# Fitting an antibody to a Rhizobium VapC toxin

How can a binder cover nonpolar helical surface while satisfying the acidic and basic side chains around it? An antibody Fv faces that problem on this target, a VapC family toxin from a Rhizobium type II toxin-antitoxin system.

Target sequence: MKILLDTPVLLWVAADSVELDEPARRLILDDGNDLYFSAASIWEIGLRGASSFDGPPVDVRMLRRGLLDAGYREVPLRSEHAMAVGDFEDLPVDSFARLLLAQARYEGLLLMTAKPGLIAQKAGILPI

Starting Fv: VH: QVQLQQPGAEVVKPGASVRLSCKASGYTFTLYLMNWVKQRPGQGLEWIGNINPKNGDTNHNEKFKSKATLTADTSSSTAYMQLSSLTSDDSAVYYCARTGEIFYAFGYWGQGTTLTVSS VL: DVQMTQSPASLSVSVGETVTITCRASENIDIYLAWYQQKQGKSPQLLVYAVSMLAAGVPSRFSGSGSGTQYSLKINSLQSEDFGSYYCQHFTKSSSTFGSGTKLEIK

Modelled complex:
């Protein structure tokens, strides 16, 4: 599978957090899966701080480098992703979550998320 | 909860071998590297080596390459370290420690086994 | 192999003071540095990973910094529970080296 982790999940992976349940860990650590993170998530953490995700302060440069070294692939922000956000303007989620969903759909990735508003979409979602 | 369970103490004679155990629970044993660390009384920490329980691959600090043999039993979720040709220099506390997912820092530690090599 | 030089070896300070512990690597170790606290008679506990990332439950008075070959752990407004030994660590999947340690004693 090709899996895009949303912003909270990236932070849980980095911190080895108990918030990340065992089935999700198995998917993330399965070497048959390709793991992705979005440049938008890096920006979200840098702008809002990790405290908005109930976490300790995070150095986004260290986080990004650790993800790349672990074999994660970065999804850059492209105009095609930004244009696709309009397909989701009625969703009860913030603009970052909406952008991540648009990126996942455009790039053919499954979005791993615990957000109820995204889980309700079902198609292309790995709920946790 | 993640737990690494080690016996509290072992007493052995010089020249013998000993096998120290580290029983893991609260996570999938095969997904994470297991590390071993030595601490002599009043001294600092020394990394001995690690094992990947999934495939049995090991890495050693060169100092311990001939002293320590690392194995893992996936059916019992237990890591083992065998120390050979014991001398008084091997008297120490030995910890097992599990890495994290992407940064490999040692987030979980056993309580340590105190090894005493005594006549 | 990477060698880690840690200083000071010991330090006596009062509650409320700010402490800085340093670690120097023999070569560039980039982000692959962690800090551990060990209280007497206890196992080490992870404080900081990847230079500056706090482990879960670690108070914000702890901070890590550095790059290249020079790294620091800073403790602001020292508390009585902060006494003990501190170790830096360089690590990869295949190797690890600890610093010699710093014993922090509360005056």

All structures and outcomes here are computed predictions, untested by experiment. Numbering is sequential along each chain. Binder residues are marked VH or VL, and unmarked residues belong to the target. Each mutant is compared with its parent, the best design so far.

## 1. VL L54R

Problem: VL Leu54, in CDR-L2, grazes Pro56 and Pro57. What does L54R do?

Solution: It is predicted to be neutral, and the parent stays. Arginine also just brushes the prolines, probably too lightly to matter.

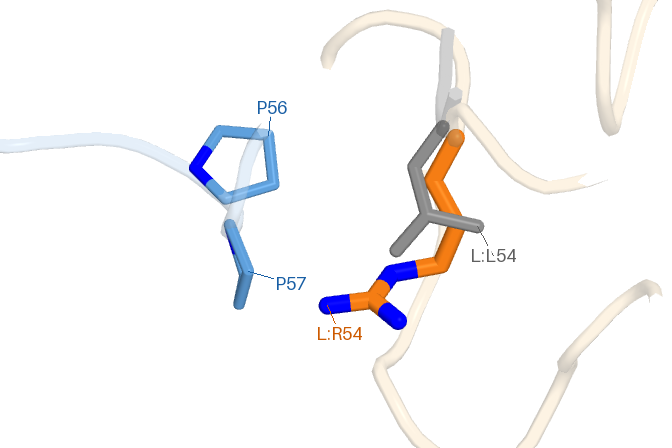
VL L54R beside Pro56 and Pro57, with the old side chain gray, the new orange and target residues blue. Each close-up shows one of several predicted models, with close polar atoms joined by dashes; the description keeps to bonds found in a majority of the models.

## 2. VH Y27K + VH T28Q + VL M53T

Problem: In CDR-H1, VH Tyr27 skims Glu22, and VH Thr28 hydrogen-bonds to Glu22 and Arg26. VL Met53 lies against Val58, Asp59, Met62 and Leu63. What if all three change?

Solution: Predicted binding is far weaker. No reliable complex emerges, so blame is uncertain, though threonine may cover that largely nonpolar patch poorly.

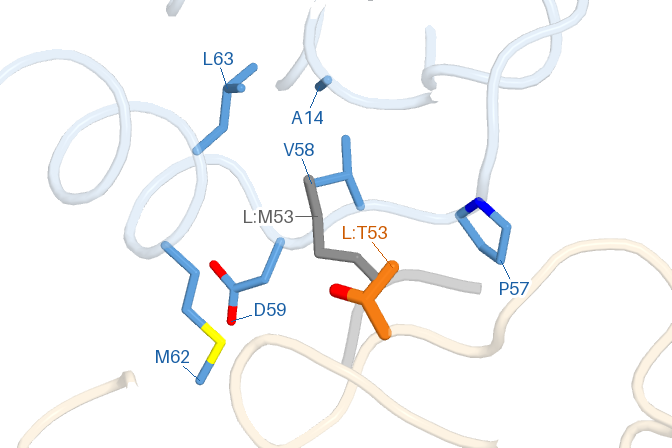
VL M53T with Val58, Asp59, Met62 and Leu63.

## 3. VH Y32W + VH I102V + VL Y49S

Problem: VH Tyr32 hydrogen-bonds to Arg25 and touches Leu29. VH Ile102, in CDR-H3, nestles among Val13, Ala14, Leu67, Ala70 and Tyr72. Framework VL Tyr49 hydrogen-bonds to the Ala14 backbone. How does this mutant fare?

Solution: It is predicted to bind far worse and cannot be placed with confidence. Lost hydroxyl contacts or reduced nonpolar bulk could contribute.

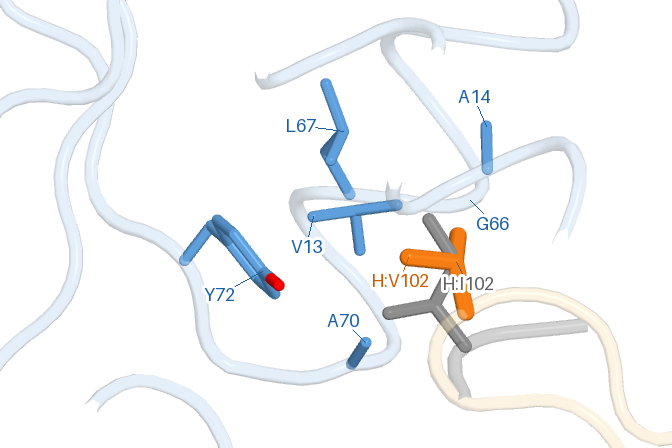
VH I102V among Val13, Ala14, Leu67, Ala70 and Tyr72.

## 4. VH Y32G + VL Y32F

Problem: VH Tyr32 meets Arg25 and Leu29, while VL Tyr32, in CDR-L1, hydrogen-bonds to Asp69. What follows from replacing both?

Solution: The pair is computed to be unfavorable. Glycine makes no lasting contact, phenylalanine only grazes Asp69, and VH Glu101 loses its salt bridge to Arg25. Depriving Arg25 of partners may be costly.

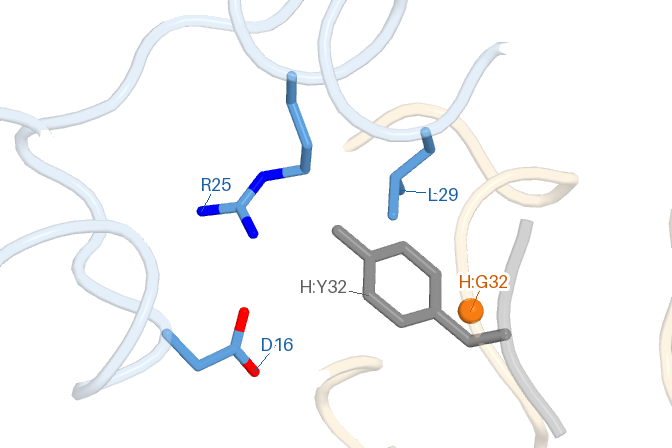
VH Y32G near Asp16, Arg25 and Leu29.

## 5. VH T28W + VL D30F + VL V51G

Problem: VH Thr28 bonds to Glu22 and Arg26, VL Asp30 forms a salt bridge with Arg65, and VL Val51 brushes Met62. What do two aromatics and a glycine bring?

Solution: They are predicted to be very harmful, leaving no dependable binding geometry. Bulky rings may suit these charged partners poorly.

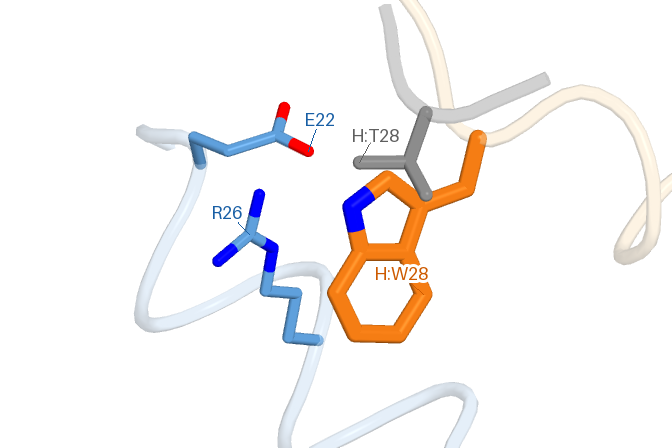
VH T28W beside Glu22 and Arg26.

## 6. VH Y108I + VL Y49H + VL V51L

Problem: VH Tyr108 skims Asp16, VL Tyr49 holds Ala14, and VL Val51 lightly touches Met62. What is the net effect?

Solution: Predicted binding is weaker. VL Leu51 now presses on Met62, but VL Met53 loses Met62 and Leu63, suggesting competition for space. The Ala14 hydrogen bond also disappears, as does the salt bridge from VH Arg98 to Asp16.

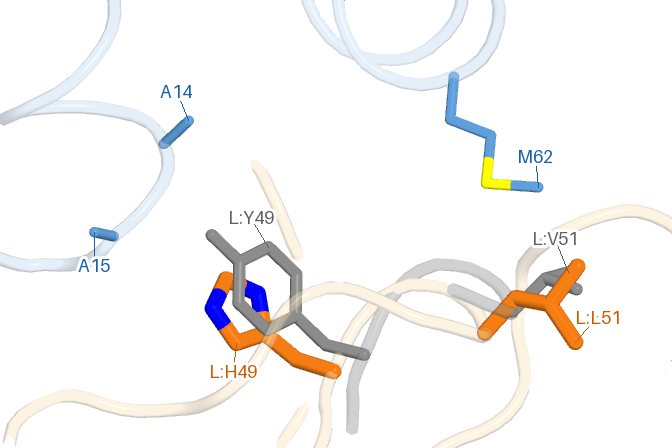
VL Y49H + VL V51L with Ala14, Ala15 and Met62.

## 7. VH F103Q + VH Y108N + VL A50N

Problem: VH Phe103 rests on Ala14, Met62 and Gly66. VH Tyr108 and VL Ala50 graze Asp16 and Met62, respectively. How do three amides compare?

Solution: They are predicted to be harmless, but are not kept. VH Gln103 hydrogen-bonds to the Ala15 backbone, perhaps offsetting lost ring packing. Both asparagines make only glancing contact.

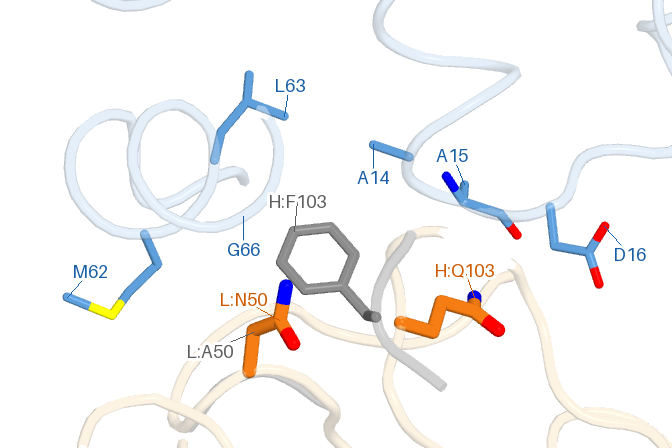
VH F103Q + VL A50N near Ala14, Ala15, Met62 and Gly66.

## 8. VH L31K + VH Y108N

Problem: VH Leu31 leans on Arg26 and Leu29, and VH Tyr108 skims Asp16. What happens when both become more polar?

Solution: The mutant is predicted to bind far worse, with no trustworthy placement. VH Y108N was tolerated in mutant 7, so suspicion falls on lysine, which Arg26 could repel.

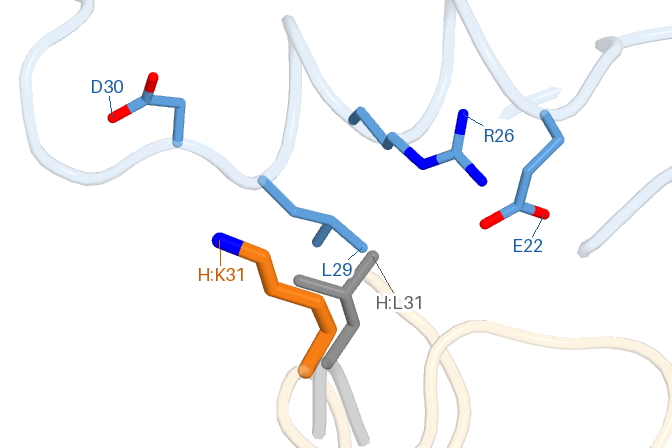
VH L31K near Arg26 and Leu29.

## 9. VL Y32F

Problem: VL Tyr32 hydrogen-bonds to Asp69. What does removing just its hydroxyl do?

Solution: The mutation is predicted to be neutral and is not kept. The ring packs against Asp69, so the bond seems dispensable. This points to VH Y32G as the likelier problem in mutant 4.

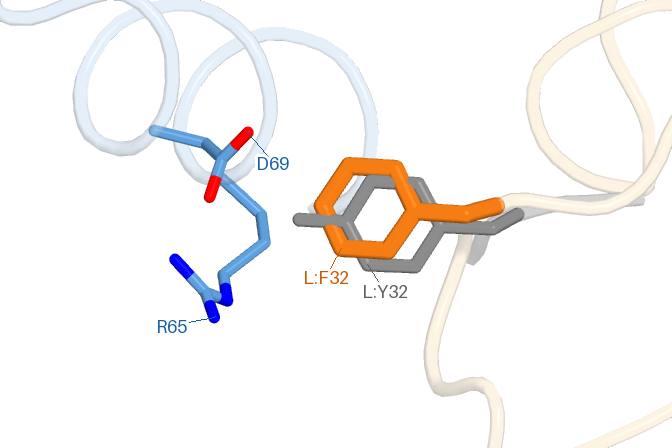
VL Y32F beside Arg65 and Asp69.

## 10. VH T28V

Problem: VH Thr28 hydrogen-bonds to Glu22 and Arg26. How does similarly shaped valine compare?

Solution: Predicted binding is about the same, and the parent stays. Valine packs against both residues, suggesting that compact shape matters more than the hydroxyl.

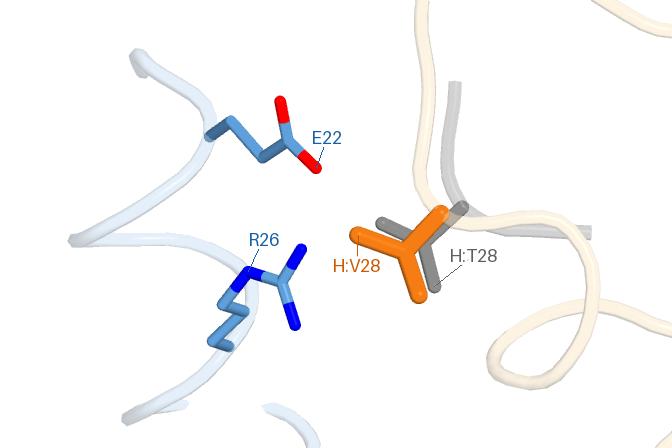
VH T28V beside Glu22 and Arg26.

## 11. VH R98H + VL Y32H

Problem: VH Arg98, in CDR-H3, forms a salt bridge with Asp16, and VL Tyr32 bonds to Asp69. What if histidines face these acids?

Solution: The pair is predicted to be deleterious. VH His98 has no stable contact, VL His32 hardly reaches Asp69, and VH Ile102 loses Ala14. Short and mostly uncharged, histidine probably substitutes poorly for arginine.

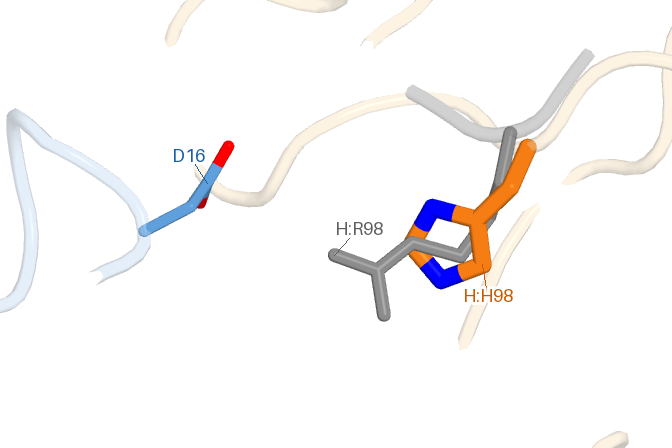
VH R98H near Asp16.

## 12. VH G100M

Problem: VH Gly100, in CDR-H3, only brushes Asp16. What does adding a side chain do?

Solution: G100M is computed to be favorable, and this mutant becomes the parent. Methionine settles against Ala15, apparently covering surface that glycine could not reach.

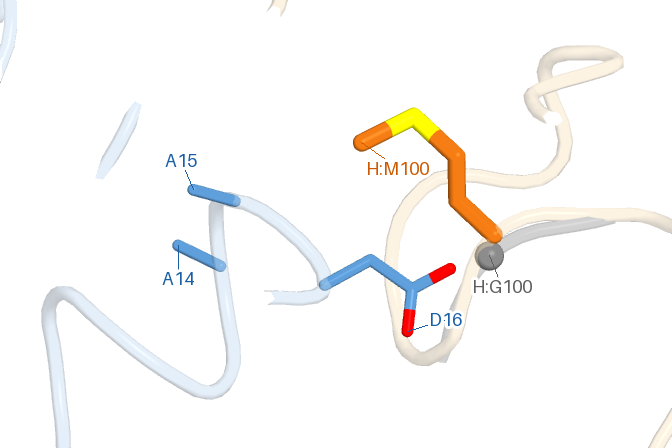
VH G100M with Ala14, Ala15 and Asp16.

## 13. VH F103W + VL M53F

Problem: VH Phe103 now touches Ala14 and Gly66, while VL Met53 covers Val58, Asp59, Met62 and Leu63. How do larger aromatic side chains fare?

Solution: Predicted binding is stronger, and both mutations carry forward. Tryptophan hydrogen-bonds to the Ala14 backbone, and phenylalanine retains methionine's partners. VH Met100 shifts from Ala15 to Asp16, which gains hydrogen bonds from VH Tyr108 and the VH Glu101 backbone. The indole donor, more rigid packing, or both may help.

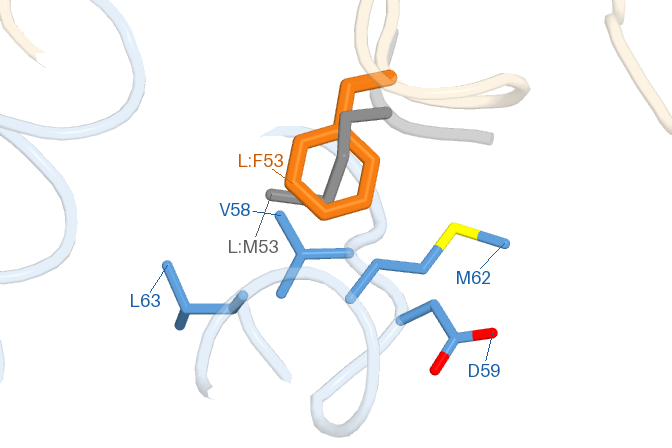
VL M53F with Val58, Asp59, Met62 and Leu63.

## 14. VH E101R

Problem: VH Glu101 touches Val13 and Leu29 and pairs with Arg25, but lies near the like-charged Asp16. What does reversing its charge do?

Solution: It is predicted to be harmful. Arginine bonds to Asp31 and the Leu29 backbone, but the Arg25 bridge goes, along with hydrogen bonds from VH Tyr108 and VL Tyr49. The losses presumably outweigh the gains.

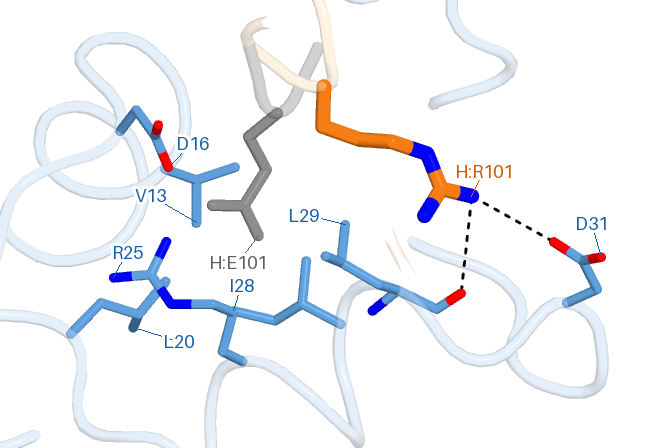
VH E101R among Asp16, Arg25, Leu29 and Asp31.

## 15. VH T28R + VH W103H

Problem: VH Thr28 bonds to Glu22, and VH Trp103 bonds to Ala14 while covering Gly66. What do arginine and histidine offer?

Solution: The pair is computed to be strongly unfavorable, and its placement is uncertain. Repulsion from Arg26 and a smaller ring over Gly66 are possible causes.

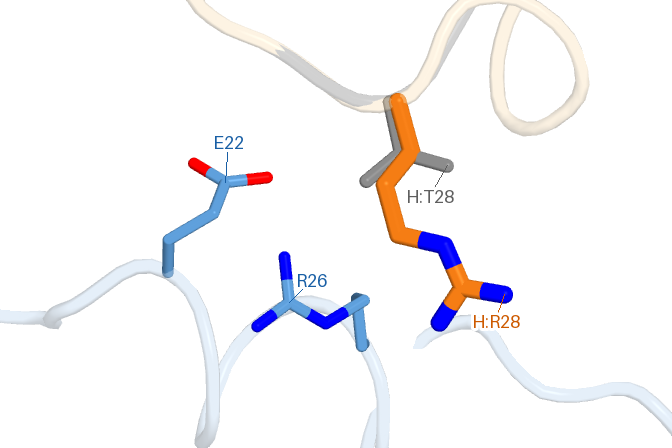
VH T28R near Glu22 and Arg26, overlaid on the parent's pose.

## 16. VH Y108R + VL Y32F + VL S52F

Problem: VH Tyr108 bonds to Asp16, VL Tyr32 bonds to Asp69, and VL Ser52 skims Asp59 and Met62. How does this combination fare?

Solution: Predicted binding is far weaker, with no credible structure to explain why. VL Y32F alone was tolerated earlier, making the other mutations likelier causes.

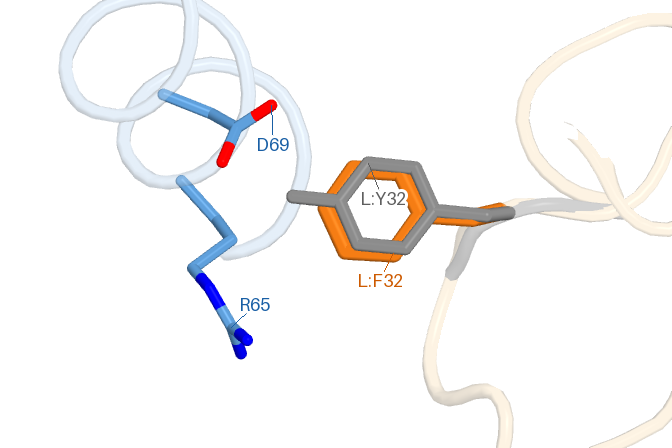
VL Y32F with Arg65 and Asp69.

## 17. VH G107N + VL I31G + VL L54R

Problem: VH Gly107 has no lasting target contact, VL Ile31 rests on Met62 and Arg65, and VL Leu54 grazes Pro56. Where does the balance fall?

Solution: The set is predicted to be beneficial and is kept. VH Asn107 hydrogen-bonds to Asp16 as VH Tyr108 and VH Glu101 lose their bonds to it. VL Gly31 nearly releases Met62, which VH Trp103 now touches, and VL Arg54 lies against Pro56. This redistribution may improve the fit, but no single mutation can be credited.

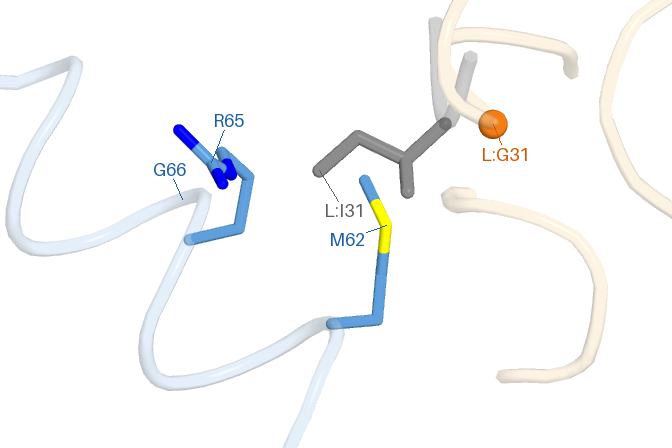
VL I31G near Met62, Arg65 and Gly66.

## What this target wants

The best design carries VH G100M + VH F103W + VH G107N + VL I31G + VL M53F + VL L54R and is predicted to bind far better than the start.

Its sequence: VH: QVQLQQPGAEVVKPGASVRLSCKASGYTFTLYLMNWVKQRPGQGLEWIGNINPKNGDTNHNEKFKSKATLTADTSSSTAYMQLSSLTSDDSAVYYCARTMEIWYAFNYWGQGTTLTVSS VL: DVQMTQSPASLSVSVGETVTITCRASENIDGYLAWYQQKQGKSPQLLVYAVSFRAAGVPSRFSGSGSGTQYSLKINSLQSEDFGSYYCQHFTKSSSTFGSGTKLEIK

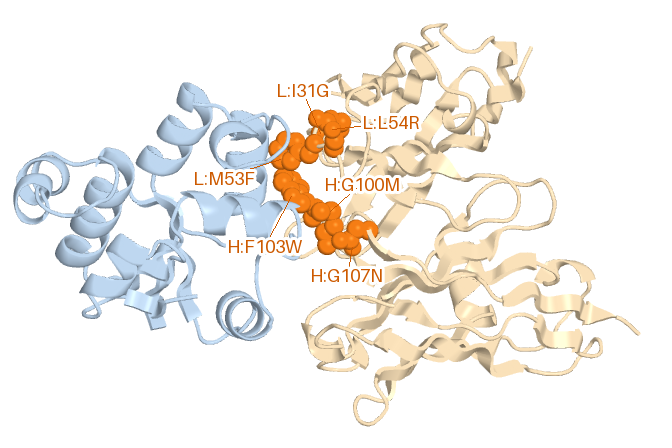
The final complex, with the target pale blue, the binder pale orange and side chains changed from the start as orange spheres.

The predictions favor a CDR-H3 that combines nonpolar bulk with polar partners for Asp16. VH Met100 covers Ala15, VH Ile102 meets Gly66, Ala70 and Tyr72, and VH Trp103 bonds to Ala14 while touching Met62. VH Arg98 and VH Asn107 offer Asp16 a positive charge and a hydrogen bond. In CDR-L2, a large hydrophobic residue such as VL Phe53 suits the patch around Met62 and Leu63.

In CDR-H1, they favor compact threonine or valine at VH 28, with VH Leu31 and VH Tyr32 against Arg25, Arg26 and Leu29. The VL Tyr32 hydroxyl appears optional.

They disfavor arginine at VH 101. Less certainly, because the mutations came in groups, they discourage positive charges near Arg26, bulky residues at VH 28 or VL 52, and removal of VH Tyr32, VH Arg98 or VL Tyr49.